# Tuning a nanobody against ribosomal protein bS6

The target is bS6, a protein of the small ribosomal subunit, from a bacterium of the Patescibacteria group. The starting binder is a nanobody of 116 residues, numbered straight along its sequence with no antibody numbering scheme. Every structure and outcome here comes from a computer prediction, and none from an experiment.

Target sequence: MAKEKWTYRLIFELDPSFKTEDCESVFDGIKFFGKGFGITFDKPESMGTKELAYEINGFNRAGFWVMRFLLDKKKSFDAFNVFLNREKKIIRYLILKI

Starting nanobody: EVQLVESGGGLVQAGGSLRLSCAASGSTVSDSFVGWYRQAPGKQRVVVASILTESFITYSNSVKGRFTISRDNAKNTVYLQMNSLKPEDTAVYYCWLYDRSSRLYWGQGTQVTVSS

The predicted pose of the binder on its target:
């Protein structure tokens, strides 16, 4: 039987020098906008600071974070992408279906 | 320092209309994501409408075609025009603003009560 929901990972990259409150501000924005569009995120998990293959916005390294979520396979997250694309604290992000 | 002050709520008969206003100070509406949430008695706040960009405005399915979100950047004010009101629209309506520094602000809320 086909599943009603799909599992996703949101992987996003932050300034490696961010303090806890800067990171939490980003997490709260992700949760707030996600909830408004029917997405519930698991807690953020650090993947550590990693070197980037090429410089992005003056960064050679970034703090990598992952937040898992479930979404009804019939639903779009286009509005959530508008938030992610405009969020200046996010260097880069990727959404992967699991 | 950032303040959002809602007004325009009240008691209205089903089928009626109300216009909510949210006057912002200490932050700029045109530079921010803005919107409206509502909270019915005993329930969590849920999205009503949002302006993310001038070309990306969203509504919950329950209010599409009846409610219109707008903003007046010169007055630094967000509006929610609510038409064809139903008893299930009864809630406290909250304005919110998400600024360029990733900070979220809420207004105090304004009560809307729709009687049948």
């Amino acid at each position: 039987m086909a599943k009603e929901k799909w599992t996703y990972r949101l992987i996003f990259e932050l300034d490696p020098s961010f303090k806890t409150e800067d990171c939490e501000s980003v997490f709260d924005g992700i949760k707030f906008f996600g909830k408004g569009f029917g997405i519930t995120f698991d807690k953020p998990e650090s993947m550590g600071t990693k070197e980037l293959a090429y410089e992005i916005n003056g960064f050679n390294r970034a703090g990598f974070w992952v937040m898992r979520f479930l979404l009804d396979k019939k639903k779009s997250f286009d509005a959530f992408n508008v938030f992610l694309n405009r969020e200046k604290k996010i260097i880069r992000y990727l959404i992967l279906k699991i | 320092e950032v303040q959002l002050v809602e007004s325009g709520g009240g008691l209205v008969q089903a089928g009626g209309s109300l216009r909510l206003s949210c006057a912002a100070s200490g932050s700029t509406v045109s530079d921010s994501f803005v919107g409206w949430y509502r909270q019915a008695p005993g329930k969590q706040r849920v999205v009503v409408a949002s302006i993310l960009t001038e070309s990306f405005i969203t509504y919950s399915n329950s209010v599409k075609g009846r409610f219109t979100i707008s903003r007046d950047n010169a007055k630094n004010t967000v509006y929610l025009q609510m038409n064809s009101l139903k008893p299930e629209d009864t809630a406290v309506y909250y304005c919110w603003l998400y600024d360029r520094s990733s900070r979220l602000y809420w207004g105090q809320g304004t009560q809307v009560t729709v009687s049948s």

The starting design sits on a largely helical face rich in phenylalanine. The binder's framework residues Tyr37 and Trp106, with Trp96 and Leu104 of CDR3, gather around target Phe32. CDR2 covers target Phe37 and the stretch from Asp78 to Val82, while CDR3 reaches a loop carrying target Glu87 and Lys89. Both chains have a Phe33, and the two touch.

Each round makes a mutation in the nanobody and compares the result with the reference, the best design up to that point.

Round 1. W96F, in CDR3, makes the nanobody far less likely to bind, by the model. Binder Trp96 lies against target Phe32 and Phe33, and with phenylalanine in its place no reliable pose emerges. The smaller ring may cover this aromatic pair less well, though there are no trustworthy new contacts to check. Tryptophan stays.

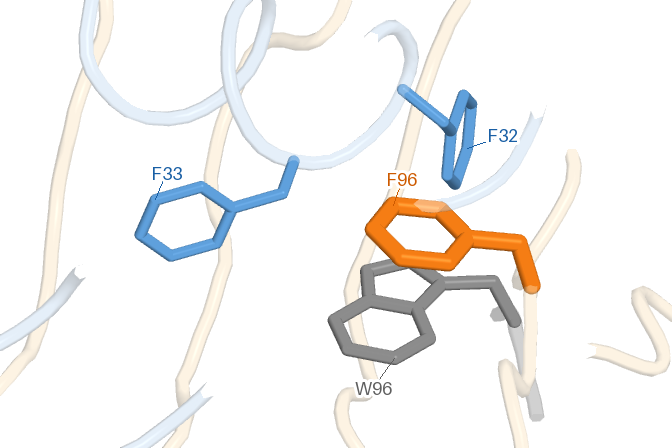
W96F beside target Phe32 and Phe33, with the old side chain in gray, the new one in orange and target residues in blue. Here and below, any dashes link polar atoms that lie close in one sampled model; the description keeps to bonds found in a majority of the models.

Round 2. L52V shortens a CDR2 side chain, and the predicted chance of binding falls sharply. Binder Leu52 reaches target Phe33, Phe37 and Val82, whereas the valine variant cannot be placed with confidence. Valine is also hydrophobic, so leucine's advantage is probably its reach across this patch. The reference is unchanged.

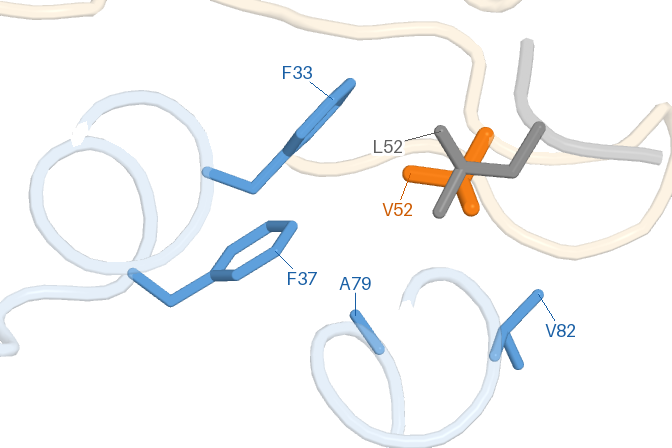
L52V with target Phe33, Phe37, Ala79 and Val82.

Round 3. With F56I, also in CDR2, the model finds binding about as likely as before. Binder Phe56 rests on target Asp78, Ala79 and Val82, and isoleucine keeps only Ala79. Elsewhere, binder Tyr98 loses touch with target Gly29. These contacts appear to be dispensable, but giving them up gains nothing, so Phe56 remains.

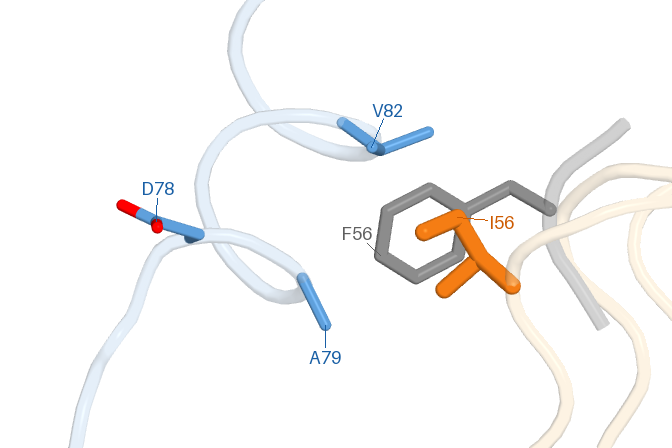
F56I with target Asp78, Ala79 and Val82.

Round 4. S102T adds a methyl group in CDR3 and leaves the design much less likely to bind in the prediction. Binder Ser102 hydrogen-bonds to target Glu87, shares a backbone hydrogen bond with target Ser25 and nestles against target Lys89. Threonine still has a hydroxyl, yet it yields no dependable pose. That suggests a spot too tight for a branched side chain, and serine is kept.

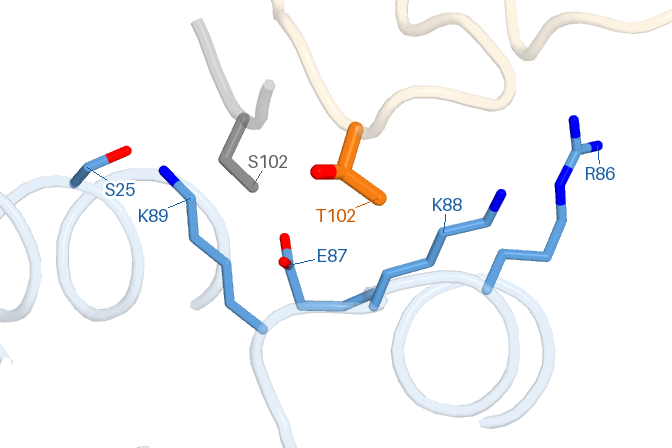
S102T among target Ser25, Arg86, Glu87, Lys88 and Lys89.

Round 5. Y98G removes a CDR3 side chain altogether, and the model rates binding far less likely. Binder Tyr98 touches target Gly29, Phe33 and Phe83 and forms a hydrogen bond with target Glu87. The glycine variant has no convincing pose. It gives up ring and hydroxyl at once and may loosen the loop, so this round cannot separate the causes. The mutation is dropped.

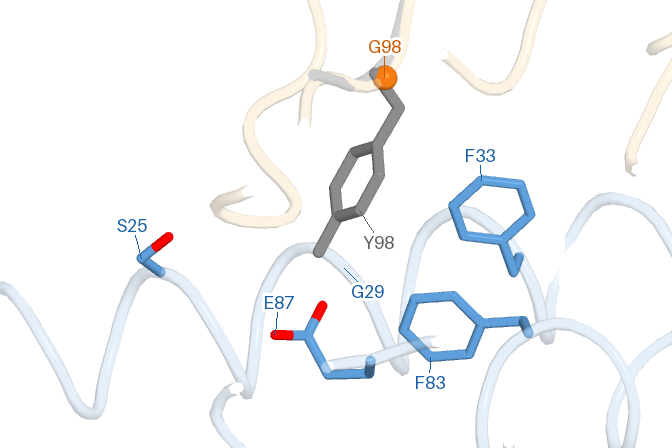
Y98G, laid onto the earlier design's pose, with target Ser25, Gly29, Phe33, Phe83 and Glu87.

Round 6. R100V, in CDR3, makes the nanobody more likely to bind, by the model. Binder Arg100 holds a positive charge close to target Arg86 and Lys88, which are positive too. Valine makes no lasting contact with the target, so the gain most plausibly comes from ending that repulsion. A residue can help simply by getting out of the way. The design with R100V becomes the reference.

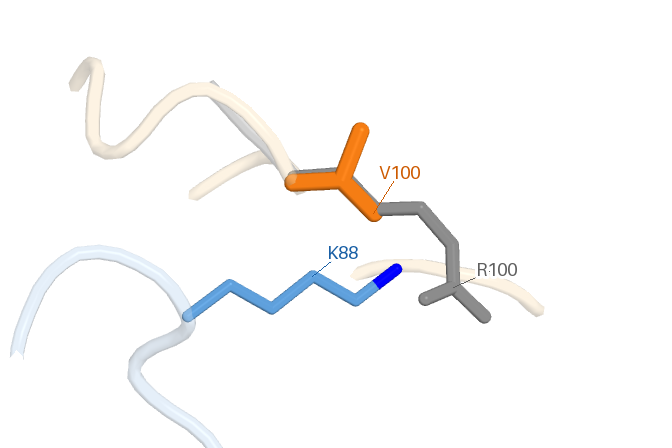
R100V near target Lys88.

Round 7. Y98F, made on the new reference, brings a steep drop in the predicted likelihood of binding. Phenylalanine keeps the ring of binder Tyr98 but lacks the hydroxyl that bonds to target Glu87, and the model no longer settles on a pose. Read alongside the glycine result, this suggests that a ring alone is not enough and that the hydrogen bond helps fix CDR3 in place. Tyr98 stays.

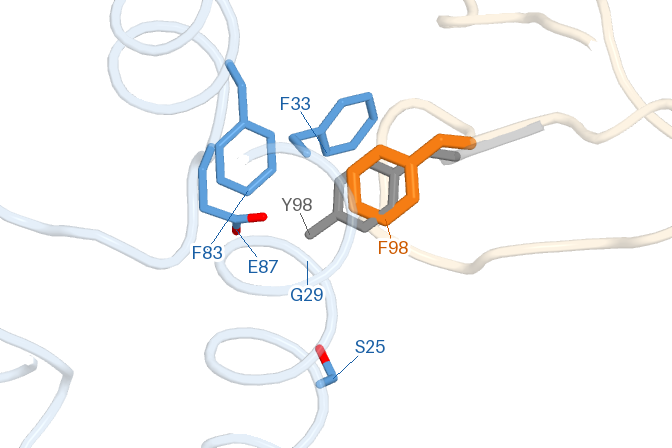
Y98F with target Ser25, Gly29, Phe33, Phe83 and Glu87.

Round 8. W96F returns, this time alongside Val100, and the model judges it less likely to bind than the reference. The penalty is milder than in round 1, and the pose survives, with binder Phe96 lying against target Phe32 and Phe33 just as tryptophan does. The contacts therefore do not explain the loss, although a smaller ring surface could contribute. Trp96 is retained.

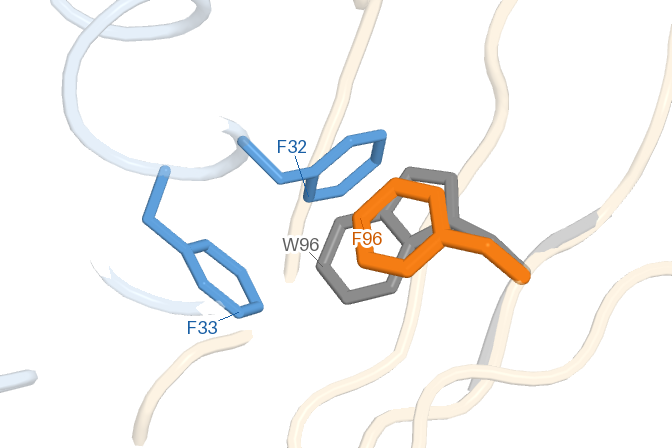
W96F on the Val100 design, beside target Phe32 and Phe33.

Round 9. After F33L, in CDR1, binding is predicted to be far less likely. The binder's Phe33 presses on the target's Phe33, Phe83 and Arg86, and the leucine version has no credible pose. Leucine is a common hydrophobic stand-in for phenylalanine, but its particular shape may fit poorly here. The reference stands.

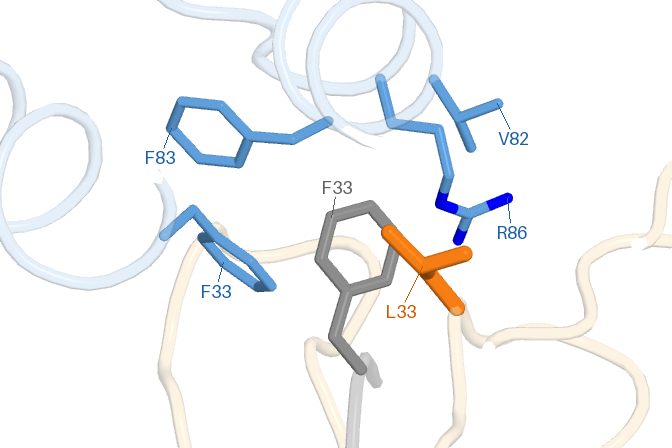
Binder mutation F33L with target Phe33, Val82, Phe83 and Arg86.

Round 10. T58S, in CDR2, leaves the modelled chance of binding essentially level. Binder Thr58 leans on target Phe37, while serine, a methyl group smaller, only grazes it. That contact seems to contribute little. With no gain, Thr58 stays.

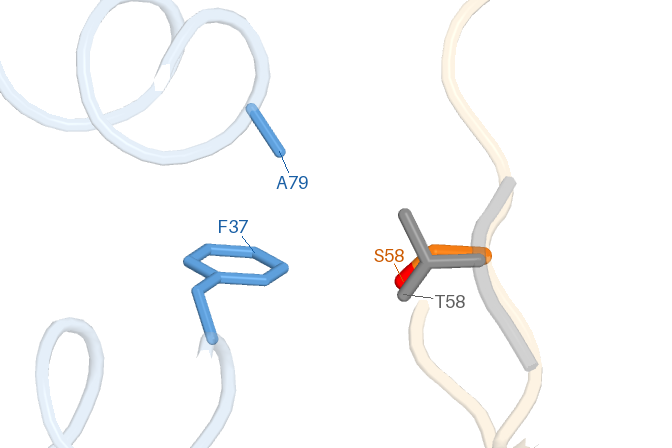
T58S with target Phe37 and Ala79.

Round 11. F33Y adds a hydroxyl to the CDR1 ring, and the model considers the result less likely to bind. Binder Tyr33 meets target Phe33, Phe83 and Arg86, the same partners as before, so the contacts offer no clear explanation. Perhaps the hydroxyl adds bulk and polarity without finding a hydrogen bond to compensate. It is not carried forward.

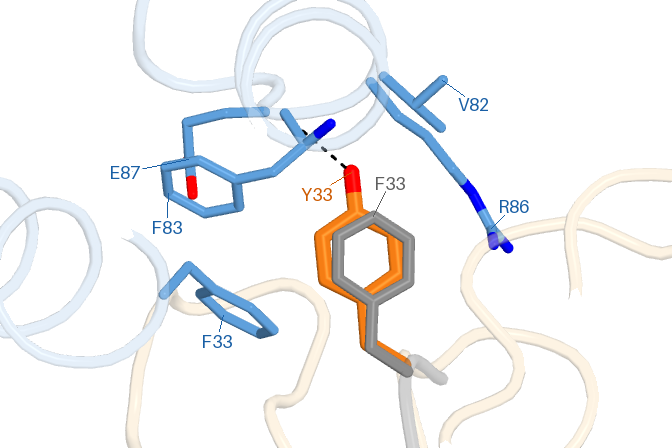
Binder mutation F33Y with target Phe33, Val82, Phe83, Arg86 and Glu87.

Round 12. F33I, at the same position, raises the predicted likelihood of binding. Binder Ile33 keeps contact with target Phe33 and Arg86 and lets go of Phe83, so the gain does not come from new partners. Leucine has the same size and fares badly, which points to shape. Isoleucine branches right next to the backbone, and that may seat it better or steady the local structure. F33I joins R100V in the reference.

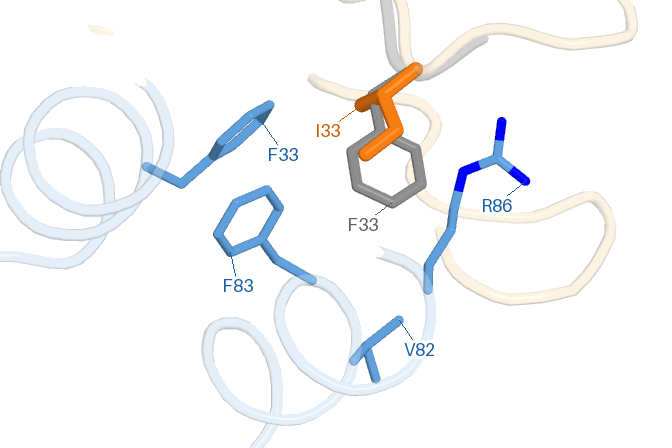
Binder mutation F33I with target Phe33, Val82, Phe83 and Arg86.

Round 13. S102M gives a design that is far less likely to bind, according to the model. In the current reference, binder Ser102 fits against target Ser25 and Lys89 and still hydrogen-bonds to Glu87. Methionine is longer and has no hydroxyl, and its pose is left unresolved. Since threonine also fares badly, the position seems to need a very small side chain, probably with that hydrogen bond. Ser102 remains.

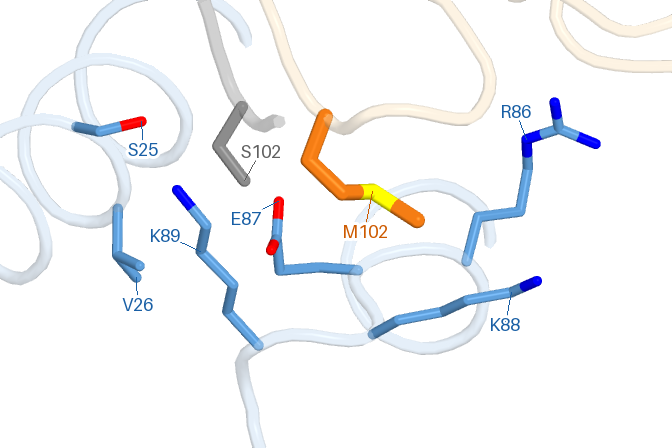
S102M among target Ser25, Val26, Arg86, Glu87, Lys88 and Lys89.

Round 14. With W96Y, the design is about as likely to bind as the reference, by the model. Binder Tyr96 takes over tryptophan's contacts with target Phe32 and Phe33. Tyrosine's extra length and polar group may make it a closer substitute than phenylalanine. However, phenylalanine was only tried before F33I, so the surrounding design could also account for the difference. The reference keeps Trp96.

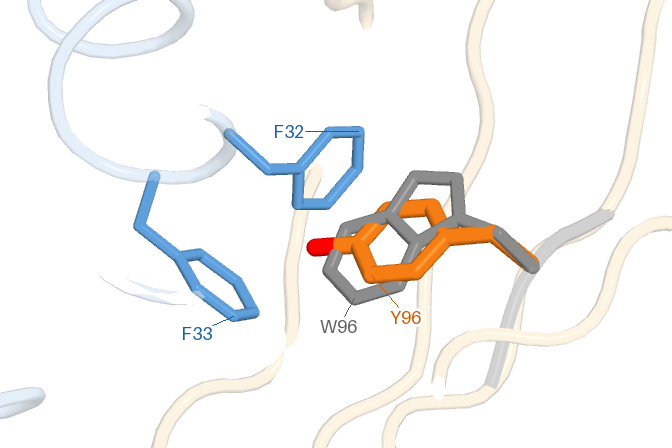
W96Y beside target Phe32 and Phe33.

Round 15. L104Q puts a polar side chain into CDR3, and the model's prospects for binding fall a long way. Binder Gln104 still touches target Phe32, as leucine does. Farther off, though, binder Leu52 loses target Phe37 and binder Tyr98 loses target Phe33. An amide is probably a poorer partner for the Phe32 ring, and the distant losses suggest that the nanobody shifts on the surface. Leucine is kept.

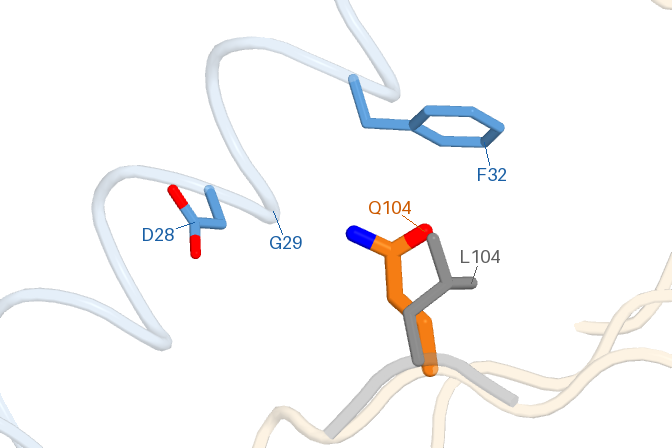
L104Q with target Asp28, Gly29 and Phe32.

Round 16. S32R, in CDR1, is much less likely to bind in the model's view. Binder Ser32 only brushes target Arg86, and arginine does no more. A new contact between binder Val47 and target Phe32 does not make up for the change. Repulsion from Arg86 or added bulk could be responsible, but such a faint contact settles neither. The mutation is discarded.

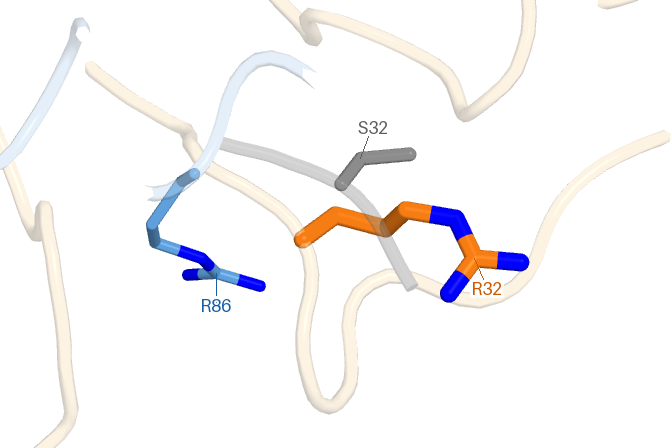
S32R near target Arg86.

Round 17. F56Y makes no appreciable difference to the predicted chance of binding. Binder Phe56 now rests on target Ala79 and Val82, and tyrosine does the same. Together with the earlier isoleucine result, this suggests a forgiving position. Phe56 stays.

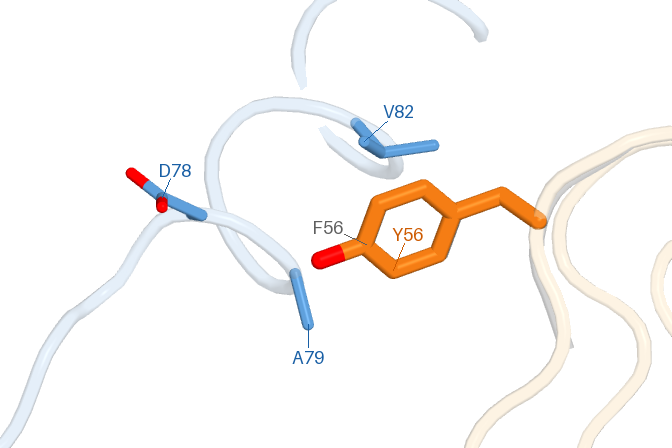
F56Y with target Asp78, Ala79 and Val82.

Round 18. S32D makes binding less likely, by the model, though the drop is smaller than with arginine. A negative charge might be expected to pair with target Arg86, but binder Asp32 merely skims it, as serine does. The contacts leave the loss unexplained. Because both charges do worse than serine, the position may prefer something small and neutral, perhaps for the shape of CDR1. Ser32 is retained.

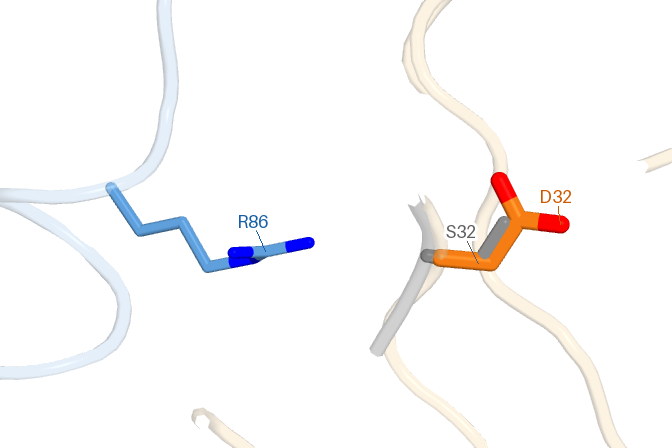
S32D near target Arg86.

The best design overall is the one from round 12, carrying R100V and F33I. The model rates it far more likely to bind than the starting nanobody, although confidence in its predicted interface is only moderate.

Final nanobody: EVQLVESGGGLVQAGGSLRLSCAASGSTVSDSIVGWYRQAPGKQRVVVASILTESFITYSNSVKGRFTISRDNAKNTVYLQMNSLKPEDTAVYYCWLYDVSSRLYWGQGTQVTVSS

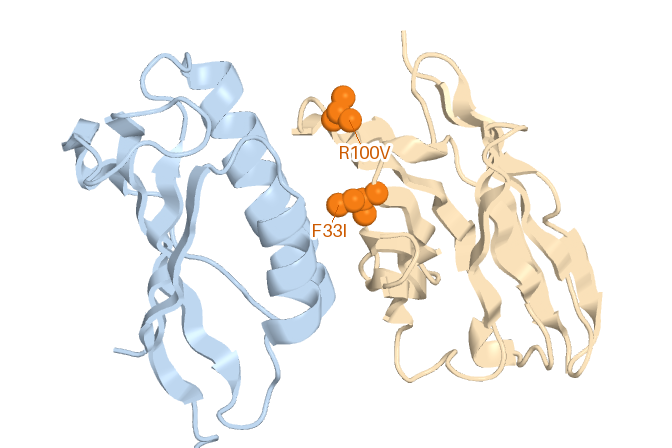
The whole final complex, with the target in pale blue, the binder in pale orange and the side chains that differ from the start as orange spheres.

So what does this target want from a binder? The predictions favor hydrophobic cover for its phenylalanines. Binder Leu104 and a large aromatic at position 96, tryptophan or tyrosine, sit on target Phe32, accompanied by the untested Tyr37 and Trp106. Binder Leu52 supplies the reach to span target Phe33, Phe37 and Val82. At binder position 33, against target Phe33 and Arg86, isoleucine is the best of the shapes tried.

They also favor precise polar contacts with target Glu87, from the hydroxyl of binder Tyr98 and from the small Ser102. Near target Arg86 and Lys88, neutral valine at binder position 100 is preferred to arginine. Binder positions 56 and 58 tolerate the substitutions tried, without benefiting from them.

The changes to avoid, by the model, are a positive charge at binder position 100, either charge at 32, extra bulk at 102, a polar replacement for Leu104, a shorter side chain at 52 and loss of the Tyr98 hydroxyl. Phenylalanine at 96 and leucine or tyrosine at 33 are disfavored as well, so on this surface even a conservative substitution needs checking.